# Interface changes in a minibinder against a phage tail terminator-like protein

The binder, an 84-residue miniprotein, covered a surface formed mostly by β-strands on a phage tail terminator-like protein from Enterobacterales. This surface mixed exposed nonpolar side chains with groups available for hydrogen bonding.

Target sequence: MSRPDITTVLEARLGEWAEGRGLQVAYDNIPFDPPGGIYLTSHDMPATPYAIDLSQRSKVFIGVYQVNVVIPAAQGRAAGKAIASQLEDLFANGTEMSGEEFSCYISTEPAQFAGIPSGTTYTIPISMNYRADVAQ

Starting binder sequence: DHHFFRDYLDKIIEAGFPVLLNLNEGDPALIEVEKDDGEVELNVKFKNVSPERRKIYEKEIKEAVKEYEKESGKKIDLEISYED

In silico complex, binder last:
């Protein structure tokens, strides 16, 4: 597999932060039983990598990392908005995450958008672009 | 450059949740998808996007949608809106 383990470093950073605050995280393809309170969902959307020189010695891996703050509809939204703001700080533009033999960094300010009501929940999406340059 | 819609459209359609893209110069776009029996409704909402960049993004979305429809055989009903 030529792509470095970028999803792992992103989700490790989120998971360590969330554990310290008692927040549960739903990861893709992992069974999850939603709690009665606020929880997070983690989504990595990789783009097609491209080479940065003619020799194909270096590749750029980019993508979108989105974390959703999911708030039960019957609860006040202030705590969820605070968590969203803290996530923007956690993944602030220029944040670097190191893996084995690569580094990944956040390449944009996290995007903000109004919360999205859906059935019994209210969801605040937090989205940031990432980049890793890897010699092949 | 501005290949973000082309790179992500198929992932957005299959995501199962509203996807937030962080476009050039921090122009957020929220994309919600509804599927109905071989048809896809794509609702794209931009926030604080200049008139010049609106033209660019609309062209790029429409081009990506055409490519997707050609390759997948599925029809996309595209709705675009703006918020300031």
């Amino acid at each position: 597999m030529s792509r470095p383990d970028i999803t792992t470093v992103l989700e490790a950073r989120l998971g360590e932060w969330a554990e310290g605050r008692g927040l549960q995280v739903a990861y893709d393809n992992i069974p999850f039983d939603p709690p009665g309170g606020i929880y997070l969902t983690s989504h990595d959307m990789p783009a097609t990598p491209y080479a940065i020189d003619l020799s194909q010695r270096s590749k750029v891996f980019i993508g979108v990392y989105q974390v959703n703050v999911v708030i039960p509809a019957a609860q006040g939204r202030a705590a969820g908005k605070a968590i969203a703001s803290q996530l923007e700080d956690l993944f602030a533009n220029g944040t670097e995450m190191s893996g084995e033999e690569f580094s990944c960094y956040i390449s944009t300010e996290p995007a903000q958008f109004a919360g999205i009501p859906s059935g019994t929940t209210y969801t605040i999406p937090i989205s940031m672009n990432y980049r890793a340059d890897v010699a092949q | 450059d501005h290949h973000f819609f082309r790179d992500y459209l198929d992932k957005i359609i299959e995501a199962g949740f509203p996807v937030l893209l962080n476009l050039n110069e921090g122009d957020p776009a929220l994309i919600e998808v509804e599927k109905d029996d071989g048809e896809v409704e794509l609702n794209v909402k931009f926030k604080n996007v200049s008139p010049e960049r609106r033209k660019i993004y609309e062209k790029e979305i429409k081009e990506a949608v055409k490519e997707y429809e050609k390759e997948s055989g599925k029809k996309i009903d595209l709705e675009i809106s703006y918020e300031d």

All structures and outcomes were computed, not measured. Initially, the binder's first helix lay against target Pro46, Ala47 and Val64, while its strands covered target Met45, Phe113 and Ser127. Each trial changed the template, meaning the best binder so far, and was compared with it.

## 1. Phe17Tyr + Val19Ile + Glu32Asp + Glu83Ala

This combination scored below the template. In a binder loop, Tyr17 gained a hydrogen bond to target His43 but stopped packing against Gln66. Among the strand positions, Ile19 still met target Met45, while Asp32 and Ala83 gave up marginal contacts. Binder Lys11 also lost its hydrogen bond to the target Pro46 backbone. No single change could be blamed.

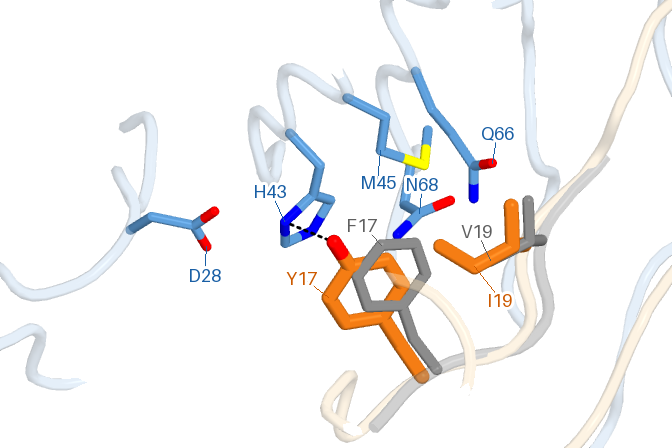
Phe17Tyr and Val19Ile near target His43, Met45 and Gln66, with old side chains gray, new ones orange and target residues blue. Only one of the repeated predictions is pictured each time, with dashes for its possible hydrogen bonds; the text goes by what most predictions agree on, which may be fewer bonds.

## 2. Lys45Ala

Lys45Ala was predicted to be harmless, though it was not retained. Alanine on the third strand still touched target Phe113, suggesting that the lysine's length and charge contributed little.

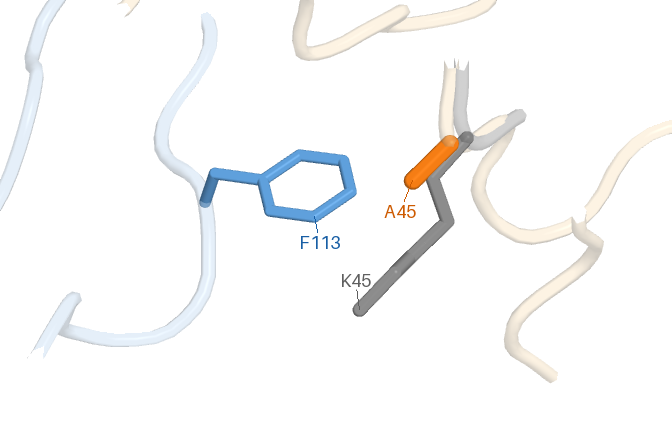
Lys45Ala beside target Phe113.

## 3. His3Leu + Val19Leu + Glu32Met + Lys45Met

Together, these changes scored far below the template. Near the binder's N-terminus, Leu3 reached target Ile62 and Asn129, and Asp1 formed a salt bridge with target Arg131. Binder Leu19 and Met45 kept their partners, whereas Met32 made no lasting contact. Binder Tyr8 gained a hydrogen bond but left target Gly63, and Lys11 lost its bond to target Pro46. Poorer seating of the helix may have outweighed the gains.

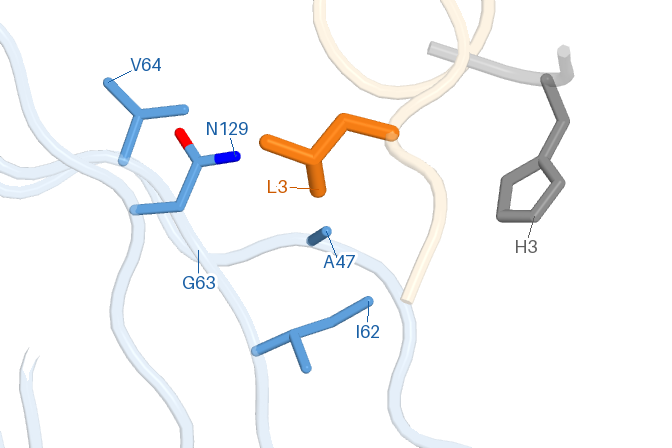
His3Leu near target Ile62 and Asn129, with the old binder superimposed on the new pose.

## 4. Asp7Glu + Leu20Phe + Lys45Glu + Lys47Leu

The set was predicted to be very harmful, and the binder could not be placed reliably. On the template's first strand, Leu20 nestled among target Ala111, Gln112, Phe113, Pro125 and Ser127. A phenyl ring may have crowded that site, but the accompanying changes beside target Ala47 and Phe113 could also have contributed.

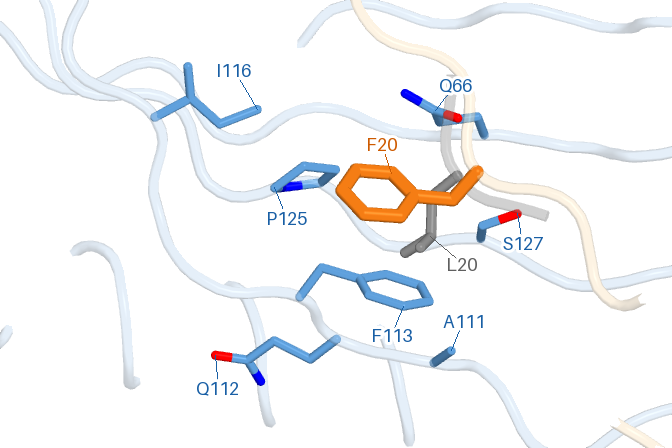
Leu20Phe among target Ala111, Phe113, Pro125 and Ser127.

## 5. Phe17Trp

Phe17Trp scored level with the template, which stayed in place. The indole kept the loop's contact with target His43 but not Gln66, so a larger aromatic ring appeared acceptable without adding anything.

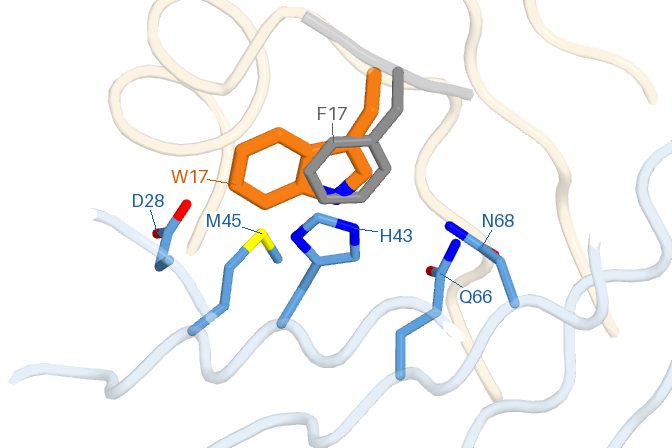
Phe17Trp near target His43 and Gln66.

## 6. Pro18Leu

With Pro18Leu alone, the design scored far below the template and had no dependable placement. The proline, just before the first strand, had rested on target Ile116 while its backbone hydrogen-bonded to target Gln66. Its ring restricts backbone rotation and probably held the loop in shape for that bond.

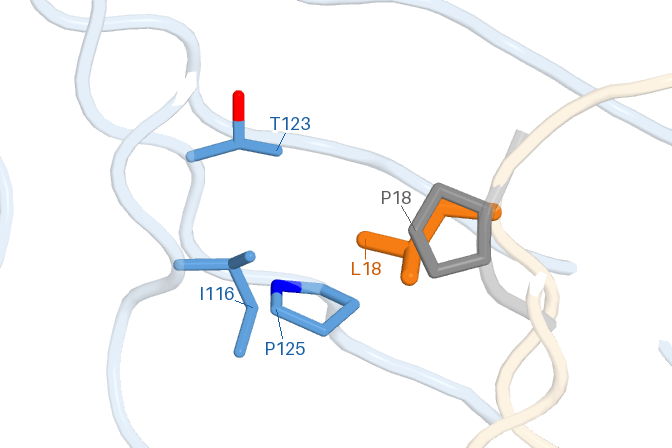
Pro18Leu near target Ile116, Thr123 and Pro125.

## 7. Tyr8Asp + Lys11Arg + Val19Ser + Leu30Phe

These substitutions were predicted to be severely harmful, leaving the binding mode uncertain. In the template, Tyr8 covered target Ala47, Gly63 and Val64, Val19 met target Met45, and Leu30 lay against target Phe113 and Ile116. Aspartate and serine plausibly removed nonpolar cover, although their effects were not separated from those of the bulkier Arg11 and Phe30.

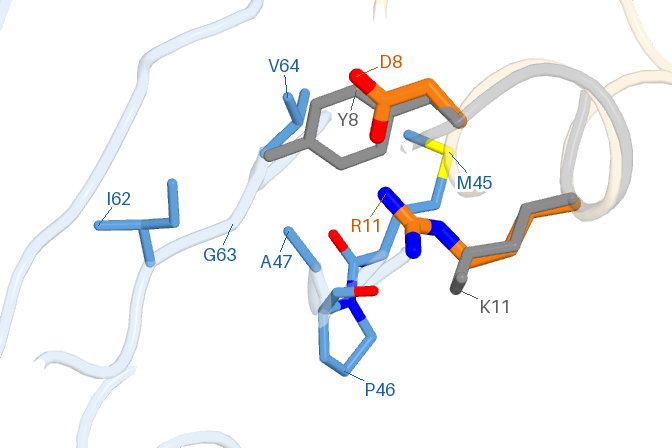
Tyr8Asp and Lys11Arg near target Pro46, Ala47 and Val64, with the variant superimposed on the earlier pose.

## 8. Lys11Gln

Lys11Gln scored above the template and was carried forward. From the first helix, glutamine preserved the hydrogen bond to the target Pro46 backbone and shifted its packing from Pro46 to Met45. A neutral side chain may have suited this partly nonpolar edge better than a charged one.

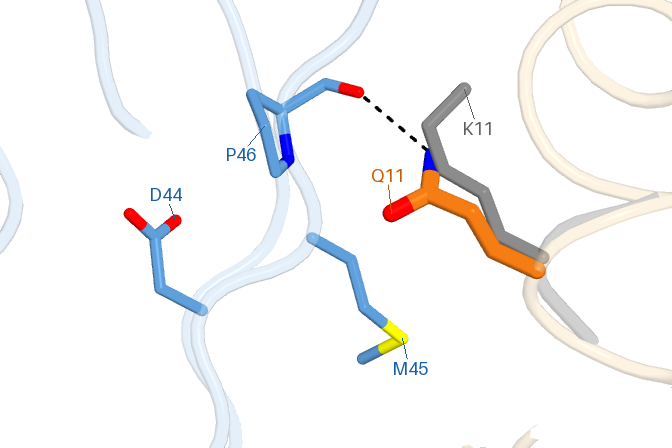
Lys11Gln beside target Asp44, Met45 and Pro46.

## 9. Tyr8Phe

The prediction for Tyr8Phe was neutral, and tyrosine was kept. Either ring extended from the helix onto target Met45, Ala47, Gly63 and Val64, implying that the hydroxyl was dispensable.

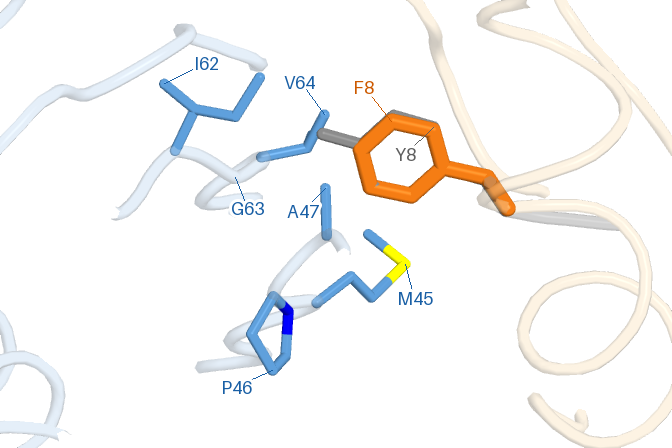
Tyr8Phe against target Met45, Ala47, Gly63 and Val64.

## 10. Phe17Asn

Phe17Asn fell far below the template. Where phenylalanine had lain against target His43 and Gln66, the small polar amide only grazed His43. Given the tolerance of tryptophan, this loop position seemed to need a broad ring surface.

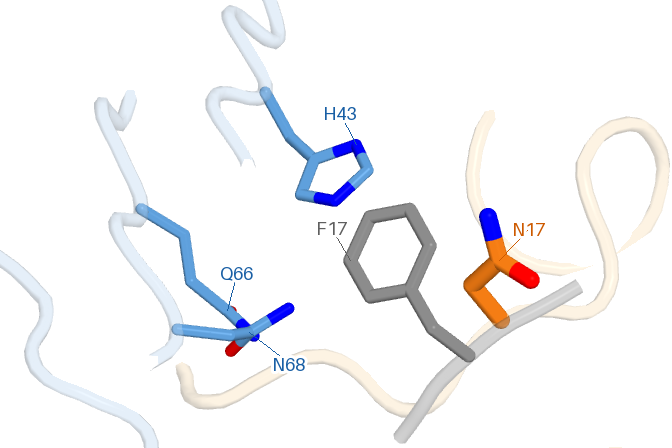
Phe17Asn near target His43, Gln66 and Asn68.

## 11. Gln11Met

Gln11Met was predicted to be harmless but was not adopted. Methionine gave up the hydrogen bond and lay against both target Met45 and Pro46. Extra nonpolar contact apparently compensated, consistent with a preference for a flexible, uncharged residue at this point on the helix.

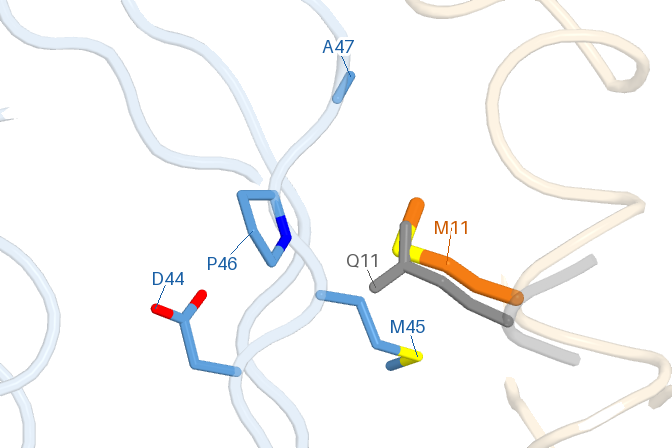
Gln11Met beside target Met45 and Pro46.

## 12. His2Asn + Tyr8Trp + Gln11Tyr + Phe17Tyr

This variant scored below the template. Binder Trp8 added hydrogen bonds to the backbone of target Met45 and Pro46, but Tyr11 lost the bond that glutamine had made. Binder Asn2 no longer reached target Tyr50, and Tyr17 touched target His43 without Gln66. The losses may have exceeded the gains, though their individual costs were unresolved.

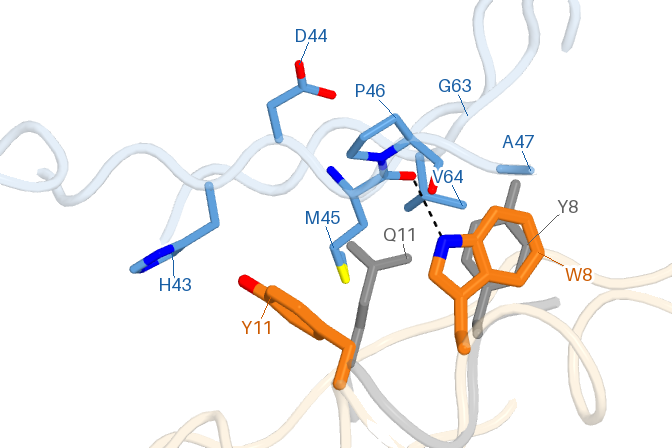
Tyr8Trp and Gln11Tyr near target Met45, Pro46 and Ala47.

## 13. Pro28Met

Pro28Met was predicted to be helpful and entered the template. On the second strand, methionine contacted target Ala111, whereas proline had met Phe113. Binder Asn22 also rearranged, leaving target Glu109 and Ala111 to hydrogen-bond with Ser127. The benefit could have come from longer nonpolar reach, a less constrained strand or this rearrangement.

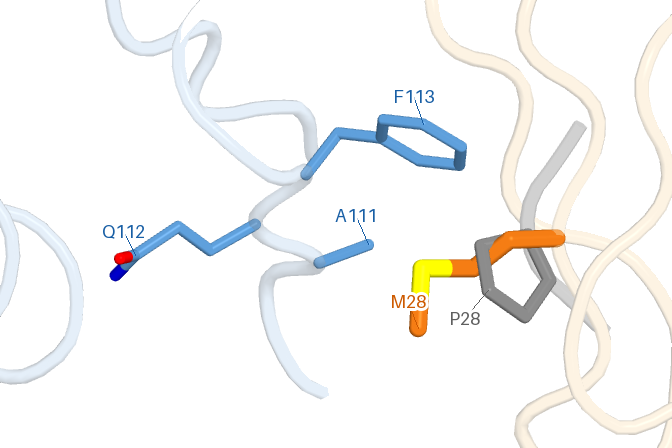
Pro28Met near target Ala111, Gln112 and Phe113.

## 14. Asp7Arg + Asn22Pro + Glu39Asp + Ile61Leu

The combination scored above the template, and all four changes were kept. On the first strand, Pro22 traded asparagine's bonds to target Ser127 for packing against Val64, Ala111, Ser127, Met128 and Asn129, plus a backbone hydrogen bond to Asn129. Binder Met28 gained target Phe113, while Phe17 lost target Gln66. Arg7 touched target Ala47 as aspartate had, and binder positions 39 and 61 remained off the interface. Proline's compact nonpolar ring was a plausible source of the gain, but it was not tested alone.

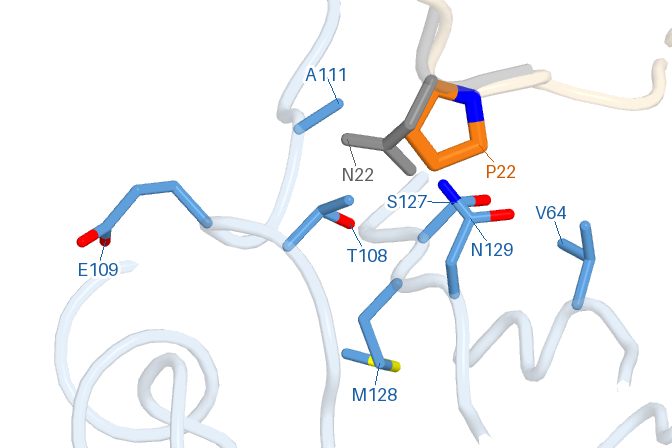
Asn22Pro among target Val64, Ala111, Ser127, Met128 and Asn129.

## 15. Met28Pro

The reversion Met28Pro was predicted to be harmful. Proline kept target Phe113 but lost Ala111, and binder Pro22 no longer packed against target Ala111 or Asn129. Methionine thus seemed both to span the patch and to support its neighbor on the first strand.

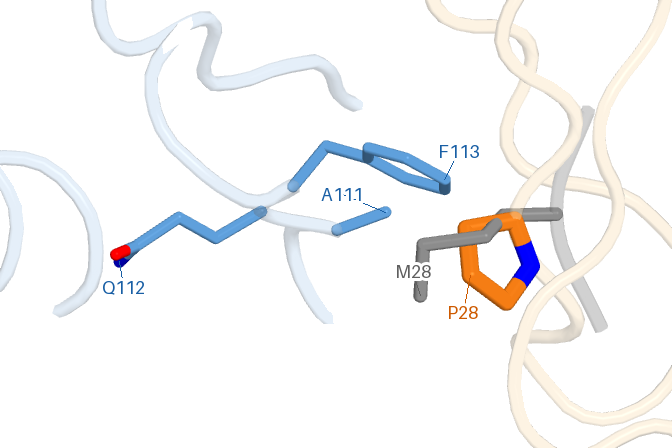
Met28Pro near target Ala111 and Phe113.

## 16. Tyr8Phe + Phe17Ile + Leu20Phe + Leu30Phe

These changes put the design far below the template, with no trustworthy model of the complex. Tyr8Phe had been harmless alone, which pointed toward the lost ring at binder position 17 or crowding where both leucines had met target Phe113. Leu20Phe and Leu30Phe had each appeared in an earlier harmful set, but neither was isolated.

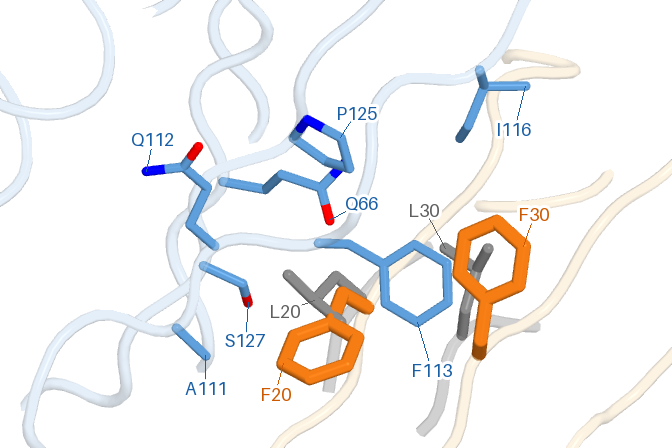
Leu20Phe and Leu30Phe near target Phe113, Ile116 and Pro125.

## 17. Arg7Asp

Arg7Asp scored about the same as the template, and arginine stayed. Both residues touched target Ala47 from the helix, so charge there seemed unimportant and was unlikely to explain the gain in trial 14. Binder Pro22 lost its contacts with target Asn129 at no evident cost.

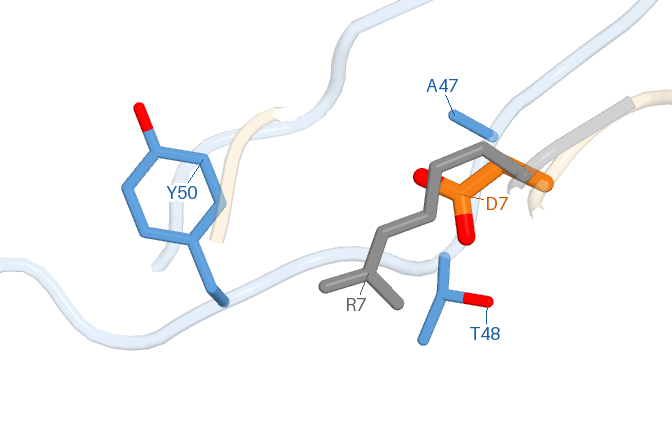
Arg7Asp near target Ala47, Thr48 and Tyr50.

## Final design and target preferences

The best design came from trial 14 and carried Asp7Arg + Lys11Gln + Asn22Pro + Pro28Met + Glu39Asp + Ile61Leu. It scored far above the starting binder, and its interface was predicted with confidence.

Final binder sequence: DHHFFRRYLDQIIEAGFPVLLPLNEGDMALIEVEKDDGDVELNVKFKNVSPERRKIYEKELKEAVKEYEKESGKKIDLEISYED

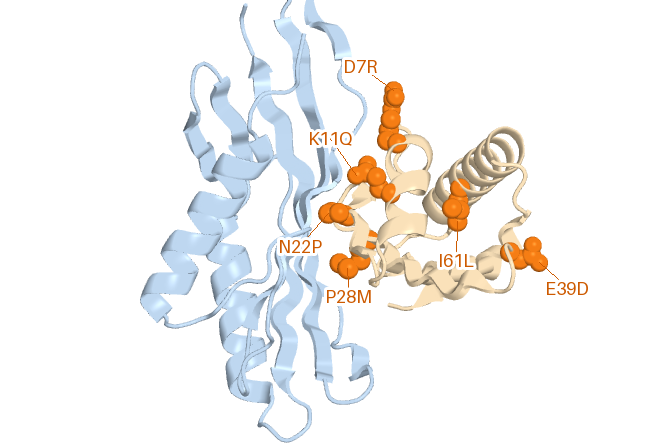
The final complex, with the target pale blue, the binder pale orange and side chains that differ from the start as orange spheres.

The predictions favored largely nonpolar cover of the target's strands, anchored by hydrogen bonds from the backbone of binder Pro18 and Leu20 to target Gln66, and from Leu20 to target Ser127. Around target His43 to Ala47, they favored tyrosine or phenylalanine at binder position 8, glutamine or methionine at 11, and phenylalanine or tryptophan at 17, with Val19 against target Met45. Around target Ala111 and Phe113, they favored methionine at binder position 28 and, on evidence from combined changes only, proline at 22 and leucines at 20 and 30. Binder position 7 tolerated charge reversal, and 45 tolerated alanine. The clearest substitutions to avoid were leucine at 18, a small polar residue at 17 and proline at 28, while phenylalanine at 20 or 30 remained suspect.